# A minibinder against the Roseateles DUF1289 domain-containing protein

The surface covered on the target, a DUF1289 domain-containing protein from Roseateles, consisted mainly of a short helix and a neighbouring cysteine-rich loop. It was largely nonpolar in the middle, with serines and charged side chains around the rim.

Target sequence: MTSPLASAATSTAPPPVAGDVRRTPEGRVASPCINICKMHEPTALCRGCARTIPEIASWSKADDAERIRILALLPERRALLRAHGALETEPRP

Starting binder, 88 residues: SPPFMGSSPEMRRIHRILMAKAKKFGLPELVEALEILKDTPEEDPADKRAFFTILFEMLLKRMRRSKKASEKEIELIKEAERKVMARL

Co-folded model of the target and the binder:
């Protein structure tokens, strides 16, 4: 009886799935910035990346555990922004 | 690596100016963020550019709506903006 072959080869970047995180070439958890630099005042969230201002300011010094904690909040925040008609998903030129 | 706002005497002075104005004009989210940024090393220019774009838009909008802000103060902040963005 032969062993089954391993799954298909992985691409150079991991595919996006629930709970997956993008990483920089240095292996750090990547910023969710999409170059939309406008705050939605009623929610205090960025219209593009859905982070708060202190979260944006602290990203560089945050370790990967804190970065992942912040990323886990973003889907619910995006839903909130969308409900306000405030979510932006394309960067401006 | 050294913090962006502590990288030179000029950047340290700008940080103090921005902190004072964020407090004067009642922008506590910017005060908190500026305290955080004081010790934040340079890493991702896009994130740093995004933060300062937001900061200057919010601060100048608040100052222009305030009767307490002089044109000299507004020009001081616009000059700070030019200097910060030129370093990014």

All structures and binding outcomes here came from computation, not experiment.

The binder used its second and third helices and the loop between them. Its Leu30, Phe51, Ile54 and Met58 gathered around target Ile53, while its Ile36 lay across target Pro54, Ala57 and Ser58. At the rim, binder Asp47 engaged target Ser31 and Arg51, and binder Glu43 paired with target Arg28 and Arg67. Each variant was made from, and compared with, the best design so far, called the parent sequence. Swaps always refer to the binder.

## 1. E32K, P41K

The E32K, P41K variant brought no predicted gain or loss, so the parent sequence stayed. In helix 2, binder Glu32 had rested on target Pro54, which lysine only grazed. Loop position 41 lost its faint contact with target Ser60 and Lys61. Binder Glu43 also lost both salt bridges, suggesting that they contributed little.

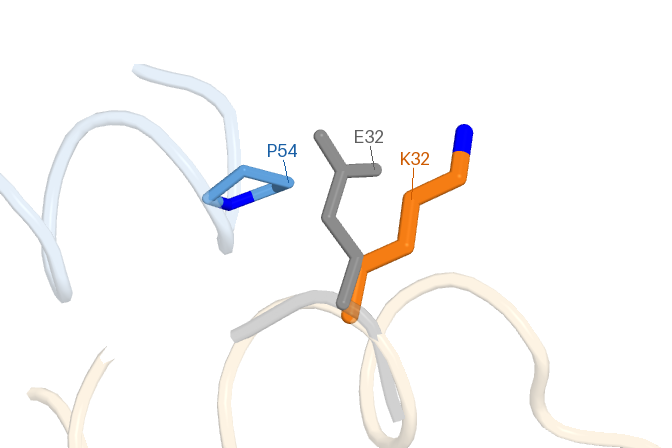
E32K beside target Pro54, with the old side chain gray, the new one orange and the target's residues blue. Here and below, any dashes link polar atoms that lie close in one sampled model; a bond that most other predictions lack is treated as absent in the text.

## 2. I54F

I54F underperformed the parent sequence in predicted binding. From helix 3, binder Ile54 had fitted against target Cys37, Met39 and Ile53. Phenylalanine added target Lys38, Cys46 and Ile56 but gave up Met39, and binder Glu43 lost target Arg28. The ring reached more neighbours, yet the compact, branched side chain probably matched the surface better.

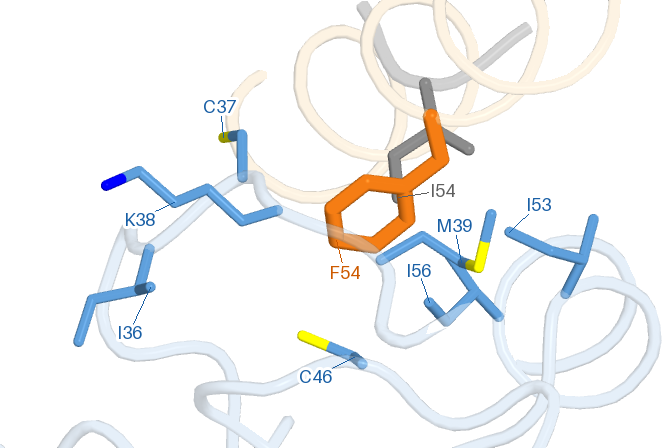
I54F among target Cys37, Lys38, Met39, Cys46, Ile53 and Ile56.

## 3. A33K

With A33K, the complex was expected to be less stable. Binder Ala33, in helix 2, had only brushed target Ile53 and Ala57. Lysine hydrogen-bonded to target Ser60 and the Ala57 backbone, but binder Ile36 shifted from target Ala57 and Ser58 toward Lys61. The new bonds apparently did not repay the cost of fitting a long, charged side chain between the helices.

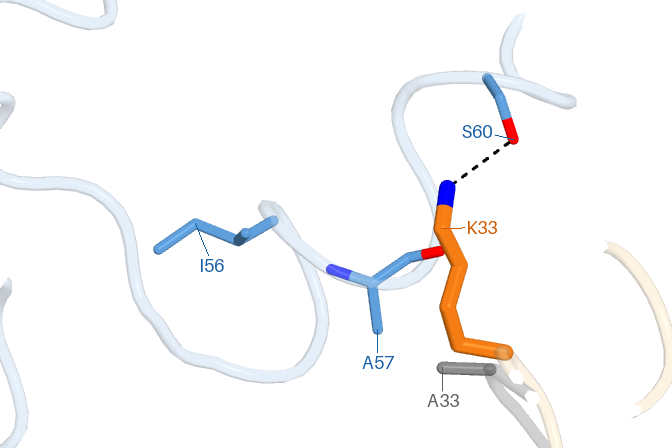
A33K near target Ile56, Ala57 and Ser60, with the old binder laid onto the new pose.

## 4. E32V, D47M, E57V

As a result of E32V, D47M and E57V, predicted affinity decreased. In helix 3, binder Met47 lay against target Ile56, replacing aspartate's hydrogen bond to target Ser31 and salt bridge with Arg51. Binder Val32 still met target Pro54, binder Val57 made no lasting contact, and the Glu43 salt bridges disappeared. Losing the aspartate was a plausible cause, though it was not tested alone.

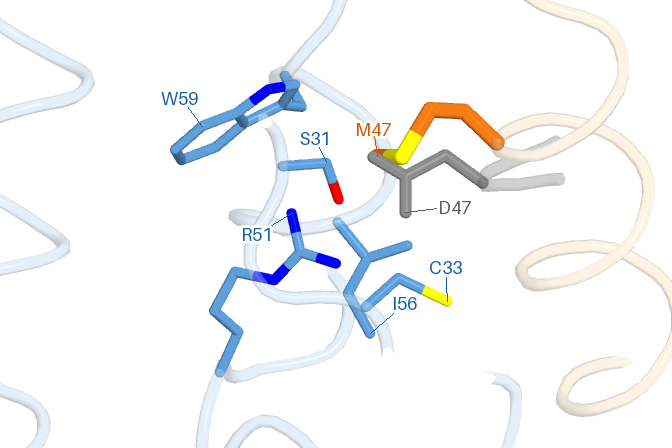
D47M with target Ser31, Cys33, Arg51, Ile56 and Trp59.

## 5. I36Q, E43D, A46E

The I36Q, E43D, A46E variant was predicted to bind about as well as the parent sequence, which was retained. Binder Gln36 traded isoleucine's nonpolar contacts for a backbone hydrogen bond to target Lys61, and the shorter Asp43 fell out of contact. Meanwhile binder Glu46, where alanine had hardly reached the target, hydrogen-bonded to target Trp59 and paired with Arg67. Gains and losses may have cancelled.

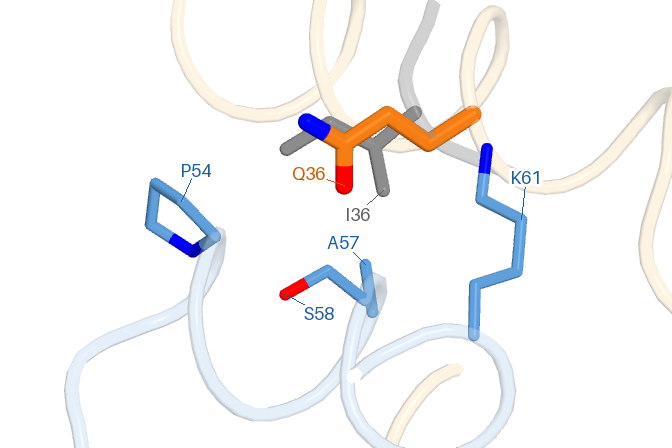
I36Q with target Pro54, Ala57, Ser58 and Lys61.

## 6. E32F, A50W, F51W

The set E32F, A50W and F51W fell far below the parent sequence in the predictions. The binder could not be placed reliably, so its new contacts were unknown. Previously, its Glu32 had met target Pro54, its Ala50 had skimmed target Cys33 and Cys37, and its Phe51 had sat on target Ile53 and Ala57. Enlarging all three may have overcrowded the interface.

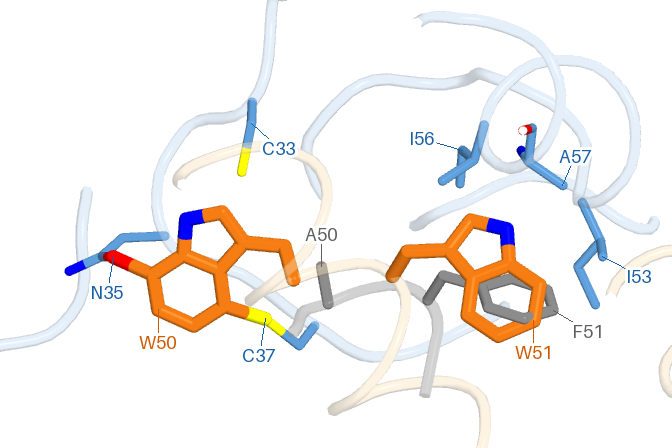
A50W and F51W with target Cys33, Asn35, Cys37, Ile53, Ile56 and Ala57.

## 7. E43S, A50W

Once the binder acquired E43S and A50W, the modelled complex was less stable. Binder Trp50 found room against target Cys33, Asn35 and Cys37, even hydrogen-bonding to Asn35. However, serine in the binder loop could not replace glutamate's salt bridges, and binder Lys61 parted from target Glu41. Since the Glu43 bridges had been lost before without penalty, tryptophan's bulk was a reasonable but unproven suspect.

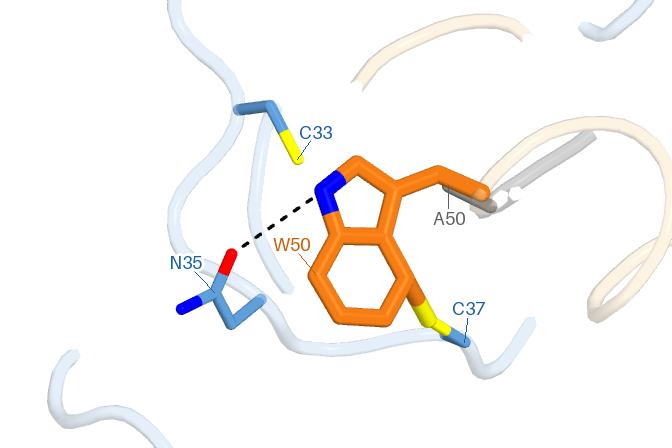
A50W beside target Cys33, Asn35 and Cys37.

## 8. E29Q, E57M, K61A

After E29Q, E57M and K61A, computed affinity held, and the parent sequence stayed. In helix 2, binder Gln29 settled onto target Ile53, which glutamate had only grazed, while binder Met57 remained marginal near target Cys37. Removing binder Lys61 broke its salt bridge with target Glu41, so that pair was probably either weak or compensated.

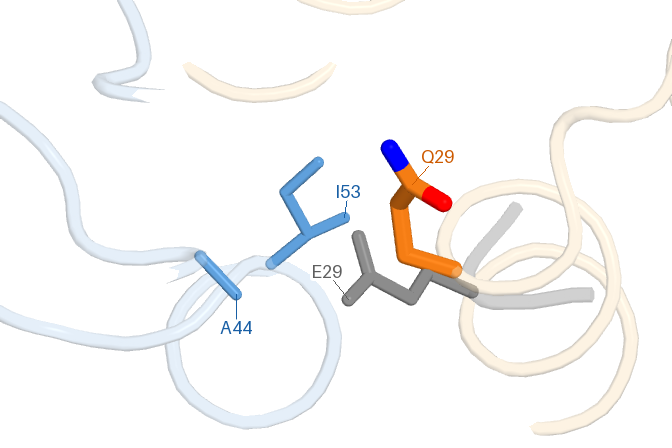
E29Q near target Ala44 and Ile53.

## 9. E42W

The E42W variant was predicted to bind better and became the parent sequence. Glu42, in the binder loop, had made no persistent contact. Tryptophan reached target Ala57, and neighbouring binder Glu43 gained a backbone hydrogen bond to target Ser60. This swap stood alone, so the credit was its own. An alanine leaves space on a helix surface, and the ring plausibly covered that space while steadying the loop.

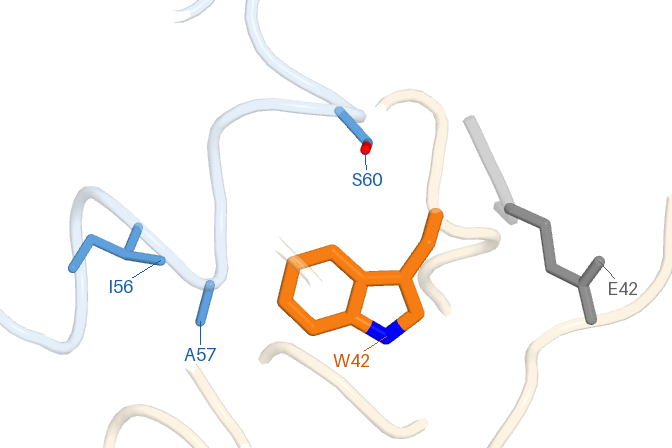
E42W with target Ile56, Ala57 and Ser60.

## 10. T40R, D44Q

Together, T40R and D44Q trailed the new parent sequence in predicted binding. Both loop positions kept their partners: binder Arg40 lay against target Lys61, and binder Gln44 against target Ser31, adding a hydrogen bond to its backbone. The contacts did not explain the decline, although both swaps made the loop more positive beside a basic part of the target.

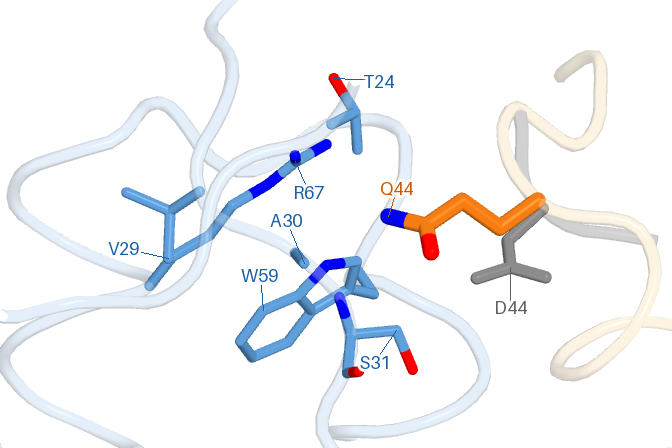
D44Q with target Val29, Ala30, Ser31, Trp59 and Arg67.

## 11. T40M, D44L, D47Y

With T40M, D44L and D47Y, the complex was expected to be far less stable. No trustworthy arrangement of the two chains emerged. In the parent sequence, binder Thr40 had met target Lys61, binder Asp44 had met target Ser31, and binder Asp47 had bonded to target Ser31 and Arg51. Larger, greasier side chains probably suited this polar rim poorly.

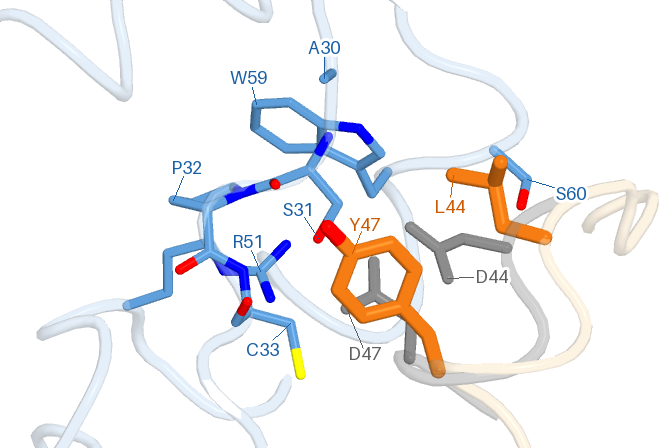
D47Y and D44L near target Ser31, Arg51 and Trp59, with the variant laid onto the earlier design's pose.

## 12. E29S, W42E

Following E29S and W42E, predicted affinity fell. Binder position 29 made only glancing contacts as either glutamate or serine. Restoring binder Glu42 removed the ring from target Ala57, and the backbone hydrogen bond from binder Glu43 to target Ser60 went too. That mirrored variant 9, pointing to the missing tryptophan as the likelier cause.

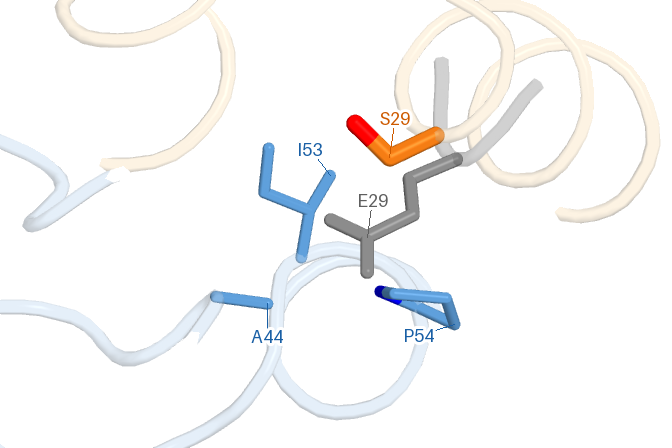
E29S near target Ala44, Ile53 and Pro54.

## 13. T40D, L55A

The T40D, L55A variant was a keeper, with better predicted binding, and both swaps entered the parent sequence. Binder Asp40 leaned on target Lys61 as threonine had, possibly with some charge attraction, though no salt bridge appeared. In helix 3, binder Ala55 just brushed target Ile53, where leucine had made no stable contact. These small differences did not reveal which swap helped.

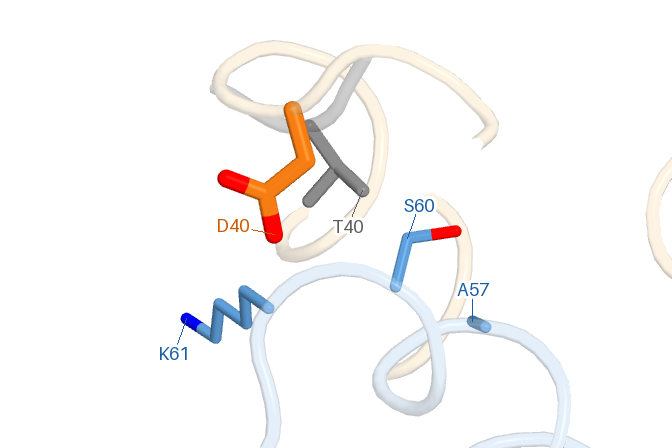
T40D with target Ala57, Ser60 and Lys61.

## 14. E29I, D40S

The pair E29I and D40S was computed to underperform the parent sequence. Binder Ile29 added target Ile53 to the existing Pro54 contact, and binder Ser40 left target Lys61 to hydrogen-bond with the Ala57 backbone. Elsewhere, binder Leu37 lost target Ala57 and binder Asp44 lost target Ser31. The local gains may have come at the expense of the overall fit.

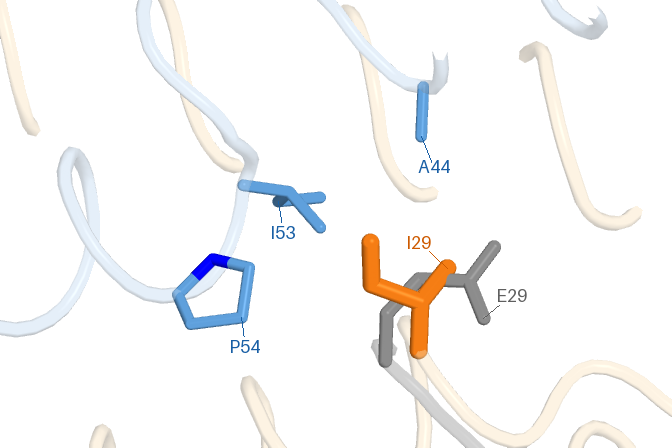
E29I beside target Ala44, Ile53 and Pro54.

## 15. A33M, D47W

Given A33M and D47W, the predicted complex was much less stable. Its geometry was too uncertain to read contacts from. Binder Ala33 had been tucked against target Ile53, and binder Asp47 had held target Ser31 and Arg51. Larger residues at both positions had already featured in poorer variants, so crowding and lost polar bonds were both plausible.

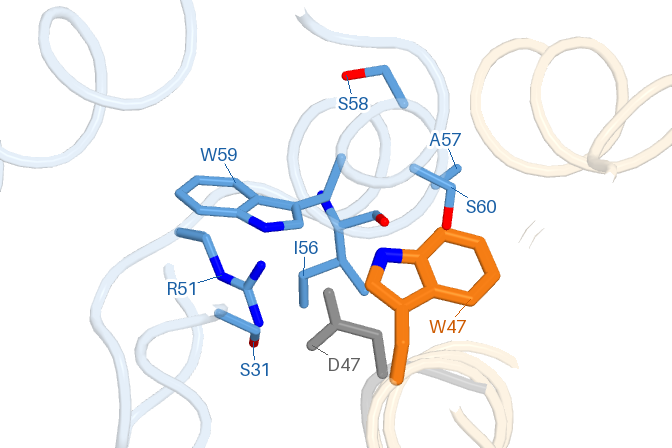
D47W near target Ser31, Arg51, Ile56 and Trp59, with the variant laid onto the earlier design's pose.

## 16. E32W, W42G

As a result of E32W and W42G, modelled affinity dropped sharply. Binder Trp32 merely kept the contact with target Pro54. Binder Trp42 had by then been lightly touching target Ile56, Ala57 and Ser60, and glycine grazed only Ser60. Hydrogen bonds formed elsewhere, but binder Ala33 lost target Ile53, and binder Ile36 lost target Pro54 and Ala57. A floppier loop, added bulk at position 32, or both may have unseated helix 2.

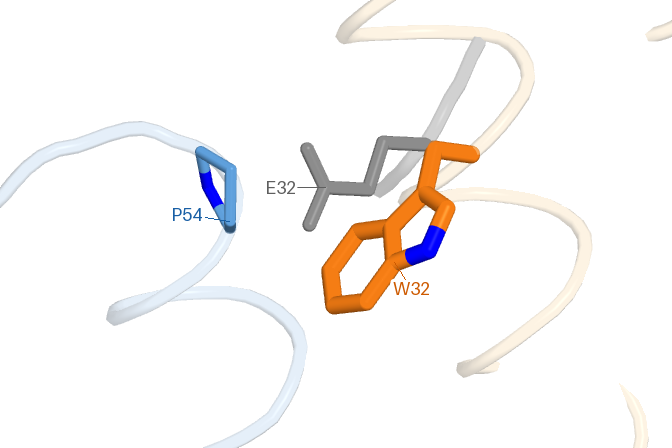
E32W beside target Pro54.

## 17. G6Q, L37A, D40T

The G6Q, L37A, D40T variant was predicted to bind better and was carried forward. Binder position 6, in a loop, stayed out of contact, and binder Ala37 retained only a trace of leucine's contact with target Ala57. Binder Thr40 hydrogen-bonded to the backbone of that alanine instead of resting on target Lys61. The lysine gained a backbone hydrogen bond with binder Ile36 and a salt bridge with binder Asp39, while binder Pro41 met target Ser60.

Trimming position 37 may have let the end of helix 2 settle closer, but no swap was isolated. Binder Ser40 had bonded to the same backbone in a poorer variant, so that bond did not guarantee a gain.

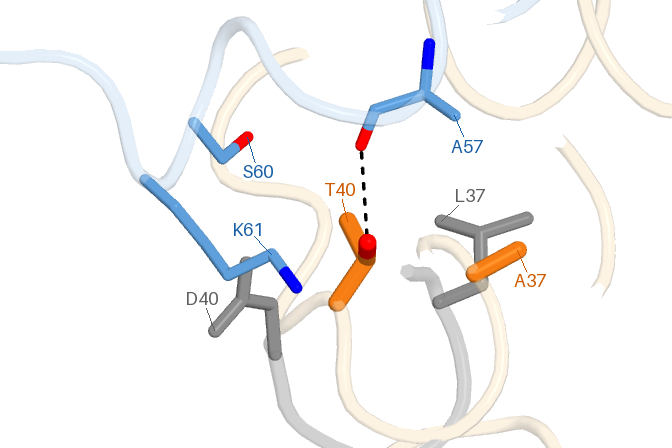
D40T and L37A with target Ala57, Ser60 and Lys61.

## The resulting design

Variant 17 was the best overall, with far better predicted binding than the start. It carried G6Q, L37A, E42W and L55A, with position 40 back at threonine.

Final sequence: SPPFMQSSPEMRRIHRILMAKAKKFGLPELVEALEIAKDTPWEDPADKRAFFTIAFEMLLKRMRRSKKASEKEIELIKEAERKVMARL

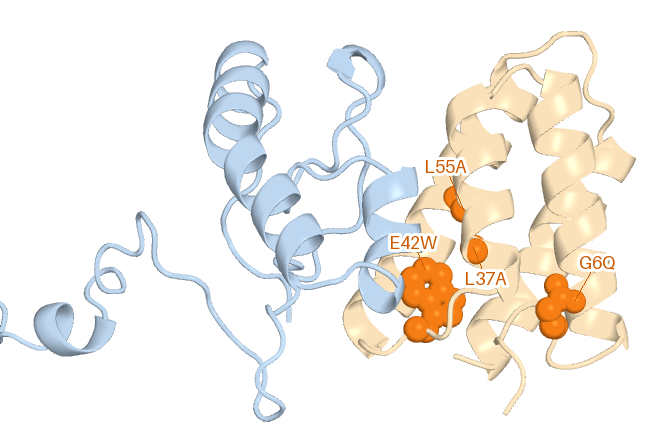
The whole final complex, with the target pale blue, the binder pale orange and the side chains that differ from the start as orange spheres.

## What this target wants from a binder

The predictions favored a closely fitted nonpolar centre. Binder Phe51, Ile54 and Met58 covered the patch formed by target Cys37, Met39, Ile53 and Ala57, while a small Ala33 and an aliphatic Ile36 on the binder lay along the target helix. Tryptophan at binder position 42, beside target Ala57, was the only improvement traced to a single swap. Alanines at binder positions 37 and 55 were favored in combination with other swaps.

At the rim, the predictions favored keeping binder Asp47 against target Ser31 and Arg51: every variant replacing it fared worse, although each had other changes. Threonine or aspartate suited binder position 40. The salt bridges from binder Glu43 and Lys61 looked more negotiable.

The changes to avoid were added bulk at binder positions 33 and 54, probably also at 50, along with large aromatics at 32, loss of the ring at 42, and hydrophobic replacements for the acids at 44 and 47. Extra contacts often accompanied weaker predicted binding when existing ones were displaced.